Scientist: The starting design is a nanobody against a CopG family transcriptional regulator from Desulfovibrio, with both chains numbered sequentially.

Target: MDKRMGVVSVIVGNRQQDAGMVNDIISRHGELVLARMGVPCRDRGVSVIALIIEATTNEVGSLTGQLGSLPSVRVKSSLV

Starting nanobody: QVQLQESGGGLVQAGGSLRLSCAASGRTSSIVVYAWFRQTPGKEREFVAAIILEIEISLYADSVKGRLTISRGNAKNTVSLQMNVLKPDDTAVYYCAAAERRPGAIPDYWGQGTQVTVSS

How does it sit?

Colleague: It lies across a largely hydrophobic face of the target's strands. Its CDR1 and CDR3 meet the target around Ala35 and Met37, CDR2 reaches Met5 and Ile52, and the framework covers Val7, Val39 and Ala50. All structures and binding outcomes here are computed, with no experiment behind them.

Scientist: What's the verdict on Asp108→Trp, in CDR3?

Colleague: Predicted to be severely detrimental. The aspartate only grazes the target's Arg36 and Met37, yet with tryptophan the nanobody has no reliable placement. Presumably the large ring cannot fit beside that strand.

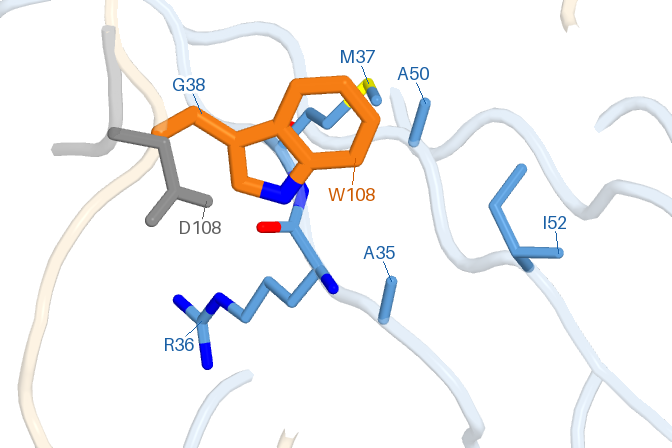
Asp108→Trp laid onto the earlier design's pose, with the old side chain gray, the new one orange and target residues, including Arg36, Met37 and Gly38, blue. In every panel, a dashed line is a polar contact in that particular model; the text counts only contacts that most of the models share.

Scientist: Should Asp108→Ser go into an affinity-maturation round?

Colleague: Yes, it is predicted to boost binding, and this variant becomes the current lead. Serine settles against the target's Met37, while framework Glu44 gains contact with target Val46. A small, uncharged side chain probably sits more easily beside methionine than a carboxylate, which is costly to shield from water.

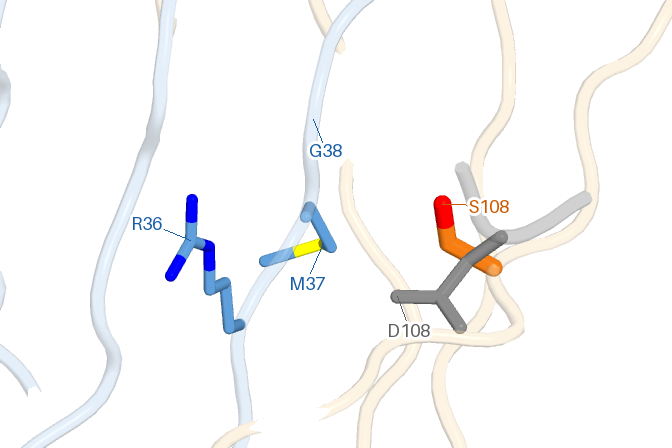
Asp108→Ser beside the target's Arg36, Met37 and Gly38.

Scientist: Does the Glu54→Arg variant hold onto the target as well as the current lead?

Colleague: Yes, about as well in the prediction. Neither side chain makes lasting target contact from this CDR2 position, which may be why even reversing the charge matters little. We keep glutamate.

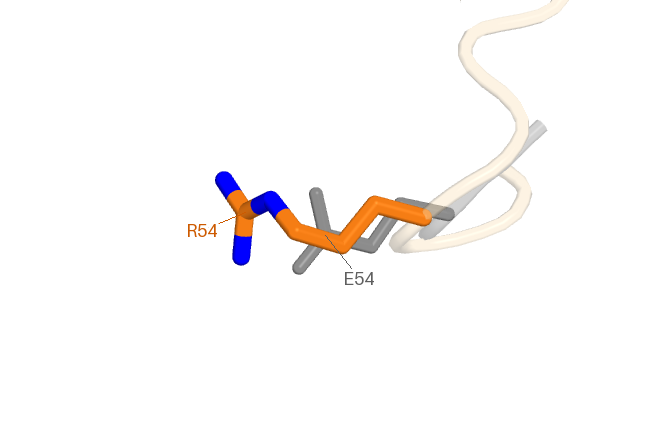
Glu54→Arg, with no target residue close enough to show.

Scientist: If Arg101→Met were built, would it beat the current lead?

Colleague: Probably not; it is expected to fall far short. Both side chains merely brush target Leu34 from CDR3. Framework Arg45 gains target Pro40 and Glu44 loses target Val46, but these shifts hardly explain such a drop. Arginine's charge, or some role in shaping the loop, may matter.

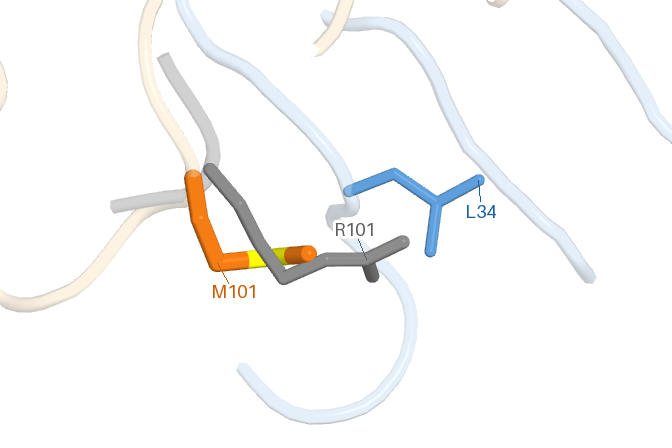
Arg101→Met near the target's Leu34.

Scientist: Is Arg101→Lys tolerated without loss of affinity?

Colleague: No, predicted affinity falls, though less than with methionine. The faint contact with target Leu34 is unchanged. I infer that positive charge helps, but that lysine cannot replace the broader hydrogen bonding of arginine's guanidinium group.

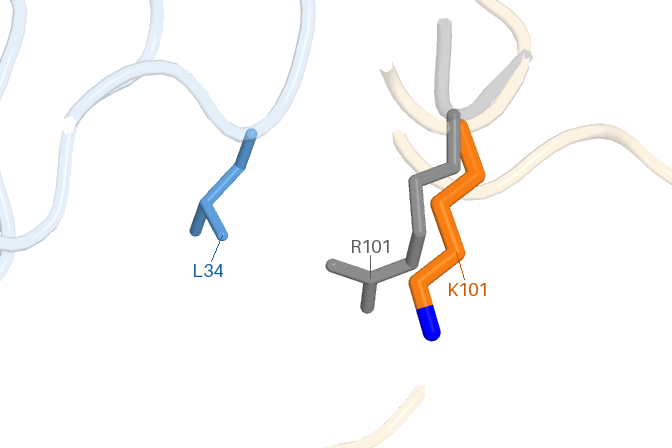
Arg101→Lys near the target's Leu34.

Scientist: How does the nanobody's Ala35→Pro change affinity?

Colleague: It probably lowers it sharply, according to the prediction. This CDR1 alanine rests on target Met37, and the proline variant finds no dependable binding position. Proline restricts the backbone and removes its amide hydrogen, so it may distort the structure supporting that contact.

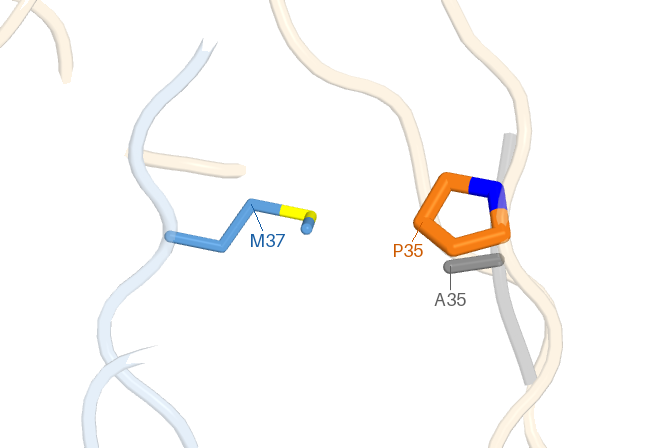
The nanobody's Ala35→Pro beside the target's Met37.

Scientist: And the verdict on the nanobody's Val33→Asn, also in CDR1?

Colleague: Strongly detrimental, as modelled. Valine nestles against the target's Ala35 and Ile52, whereas with asparagine no convincing complex forms. Those nonpolar side chains offer an amide no hydrogen-bond partners, so burying it there is likely expensive.

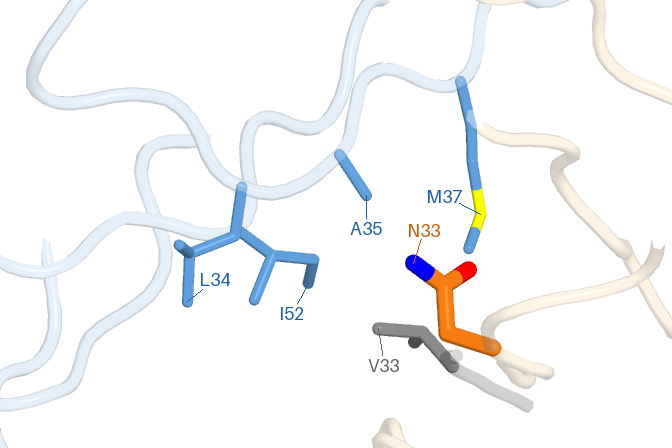
The nanobody's Val33→Asn among the target's Leu34, Ala35, Met37 and Ile52.

Scientist: Should the nanobody's Val32→Ile + Ile52→Val go into a maturation round?

Colleague: Yes, the pair is expected to improve binding, and it joins Ser108 in the current lead. In CDR1, Val32 hardly reaches target Ala35, while the longer isoleucine lies against target Leu34. In CDR2, shortening residue 52 gives up contact with Leu34 and loosens it with the target's Met5 and Ile52. Framework Asp62 also picks up a hydrogen bond to target Ser78. Coverage of Leu34 seems to pass between the loops, but neither mutation can be credited alone.

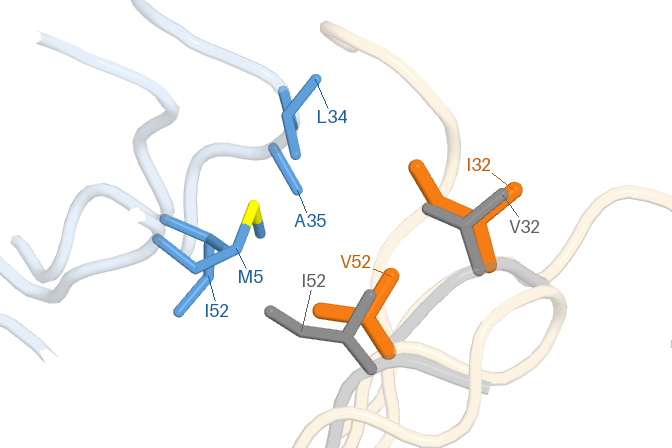
The nanobody's Val32→Ile + Ile52→Val by the target's Met5, Leu34, Ala35 and Ile52.

Scientist: With Val33→Ala + Ser108→Leu, does the nanobody hold on as well as before?

Colleague: No, it is predicted to hold on far less well, and its placement becomes uncertain. In the current lead, Val33 covers the target's Ala35 and Ile52, while Ser108 touches target Met37 and hydrogen-bonds to the backbone of target Gly38. Alanine could leave a gap, and leucine could crowd the strand. Either or both may be responsible.

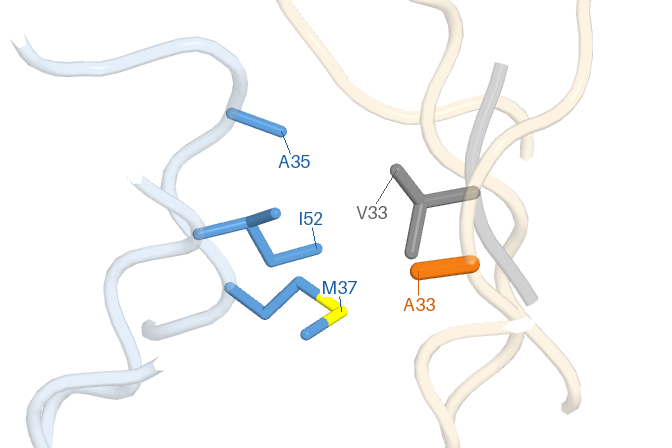
The nanobody's Val33→Ala near the target's Ala35, Met37 and Ile52.

Scientist: Would an Ile106→Leu variant outdo the current lead?

Colleague: Probably not; they come out about even in predicted binding. This CDR3 residue has no persistent target contact either way, and the mutation preserves size and hydrophobicity. Isoleucine stays.

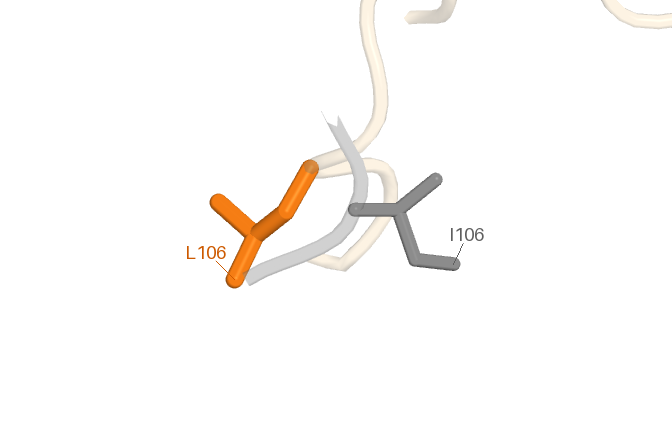
Ile106→Leu, with no target residue near enough to draw.

Scientist: Is Leu59→Gly + Pro103→Ile tolerated?

Colleague: No, much of the predicted affinity is lost. Leu59, in CDR2, fills a patch formed by the target's Met5, Gly6, Ile52 and Val80; glycine only skims Met5 and Val80. In CDR3, proline's light touch on the target's Ala35 and Arg36 disappears with isoleucine. Despite some new packing elsewhere, Asp62 loses its bond to target Ser78 and framework Trp110 its packing on target Gly38. Emptying the hydrophobic patch is a plausible cause, though losing proline's rigidity could contribute.

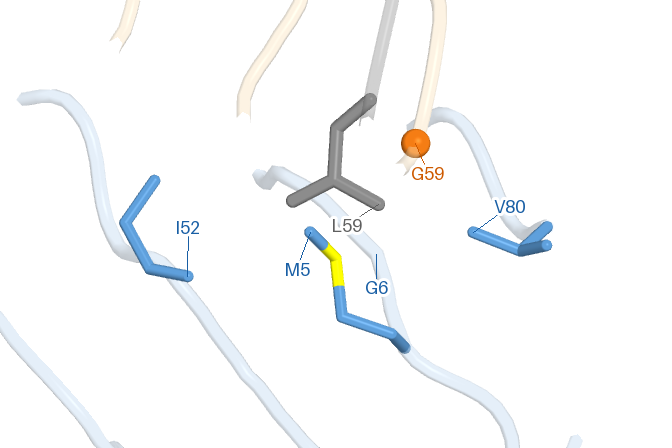
Leu59→Gly by the target's Met5, Gly6, Ile52 and Val80.

Scientist: What does Leu59→Ile + Arg102→Asn do to affinity?

Colleague: It probably leaves it about unchanged, going by the prediction, so neither mutation is kept. Isoleucine retains the target's Met5, Gly6 and Val80, trading Ile52 for Val7 and Ser78. In CDR3, residue 102 goes from a backbone-to-backbone hydrogen bond with target Leu34 to a glancing contact. Framework Asp62 and Lys65 lose their bonds to target Ser78, while the nanobody's Val52 gains packing on target Met5. Gains and losses may cancel, with a similarly sized aliphatic residue still filling position 59.

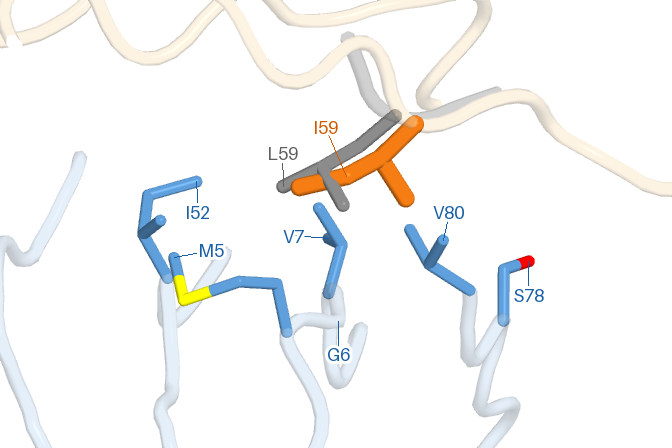
Leu59→Ile among the target's Met5, Gly6, Val7, Ile52, Ser78 and Val80.

Scientist: Your verdict on Arg101→Tyr?

Colleague: Heavily detrimental in the prediction. Tyrosine, like arginine, scarcely meets target Leu34. Contacts shift elsewhere, and the hydrogen bonds from Trp110 to target Gly38 and from Asp62 to target Ser78 are lost. Both uncharged replacements fare worse than lysine, which supports a role for charge, although no charged partner on the target is evident.

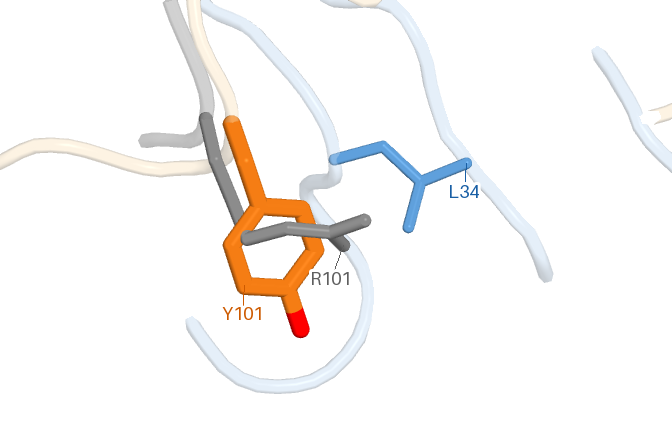
Arg101→Tyr near the target's Leu34.

Scientist: Does Leu59→Tyr belong in a maturation round?

Colleague: No, it is expected to undermine binding badly. Leucine's fit against the target's Met5, Gly6, Ile52 and Val80 gives way to a complex with no well-defined arrangement. The patch seems suited to leucine or isoleucine, with too little room for a rigid ring and its hydroxyl.

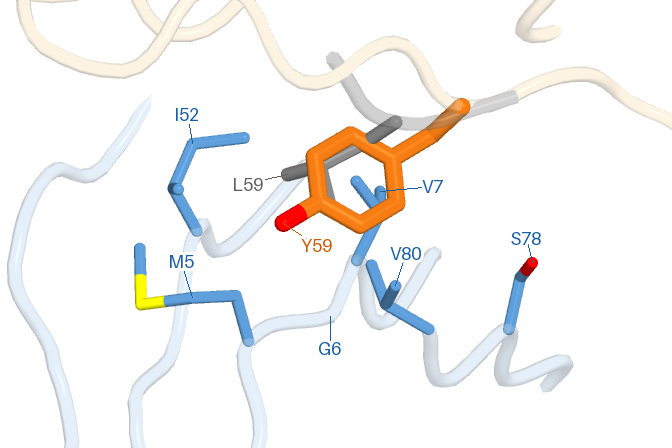
Leu59→Tyr among the target's Met5, Gly6, Val7, Ile52, Ser78 and Val80.

Scientist: Does the Ala99→Asn variant keep its hold on the target?

Colleague: No, its predicted hold is much weaker. From CDR3, asparagine still touches target Met37, as alanine does, and adds a hydrogen bond to the backbone of target Arg36. But the nanobody's Ala35 and Ser108 both lose Met37, and its Val33 slips from target Ile52 onto Met37. The larger side chain apparently disturbs packing that is worth more than the new bond.

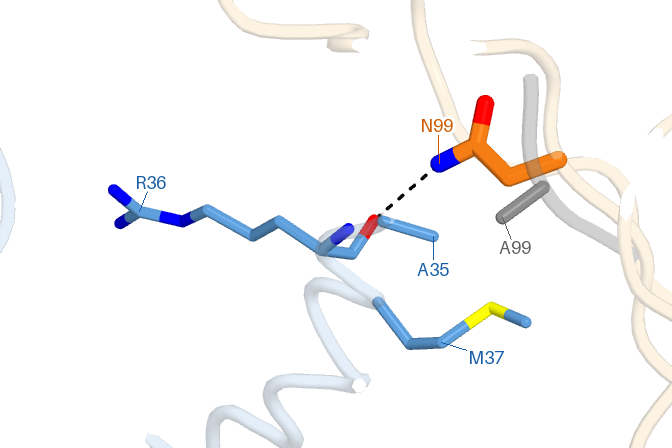
Ala99→Asn beside the target's Ala35, Arg36 and Met37.

Scientist: If Ile55→Asn were built, would it beat the current lead?

Colleague: Most likely, yes: it is predicted to bind better and becomes the current lead. Neither residue at this CDR2 position stays in contact with the target. The nanobody's Val52 gains packing on target Met5, while Asp62 loses its bond to target Ser78. A polar residue may suit this spot in the loop, but the contacts give no clear explanation.

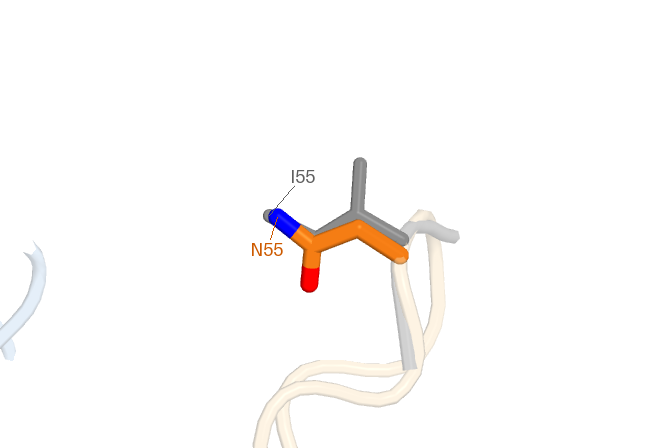
Ile55→Asn, with no target residue within drawing range.

Scientist: Which design is best overall?

Colleague: The one carrying Val32→Ile + Ile52→Val + Ile55→Asn + Asp108→Ser. Its predicted binding is far better than the starting design's, and its interface is modelled with confidence.

Final nanobody: QVQLQESGGGLVQAGGSLRLSCAASGRTSSIIVYAWFRQTPGKEREFVAAIVLENEISLYADSVKGRLTISRGNAKNTVSLQMNVLKPDDTAVYYCAAAERRPGAIPSYWGQGTQVTVSS

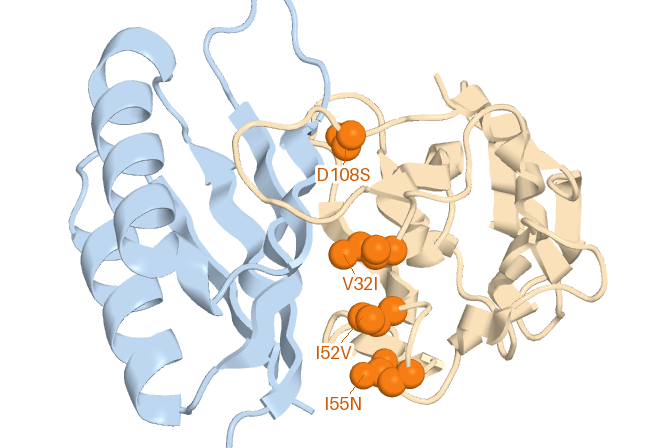
The whole final complex, with the target pale blue, the nanobody pale orange and side chains that differ from the start as orange spheres.

Scientist: So what does this target want from a binder?

Colleague: The predictions favor closely fitted nonpolar contact, with small residues around target Met37: alanine at nanobody positions 35 and 99, and serine at 108, which also bonds to the target's Gly38 backbone. They favor the nanobody's Val33 against the target's Ala35 and Ile52, and a branched aliphatic residue at 59 against target Met5 and Val80. The nanobody's Ile32 and Val52 are favored as a pair, meeting target Leu34 and Met5 respectively.

Framework Phe37, Phe47 and Trp110 cover more of the hydrophobic face, while Arg102 and Lys65 hydrogen-bond to the target's Leu34 backbone and Ser78. Arginine at 101 and asparagine at 55 are preferred despite making little or no contact, and positions 54 and 106 accept the swaps tried.

The predictions argue against bulky aromatics at 59 or 108, proline at 35, asparagine at 33 or 99, and replacing Arg101. On this surface, an added hydrogen bond seems not to pay if it disrupts the surrounding packing.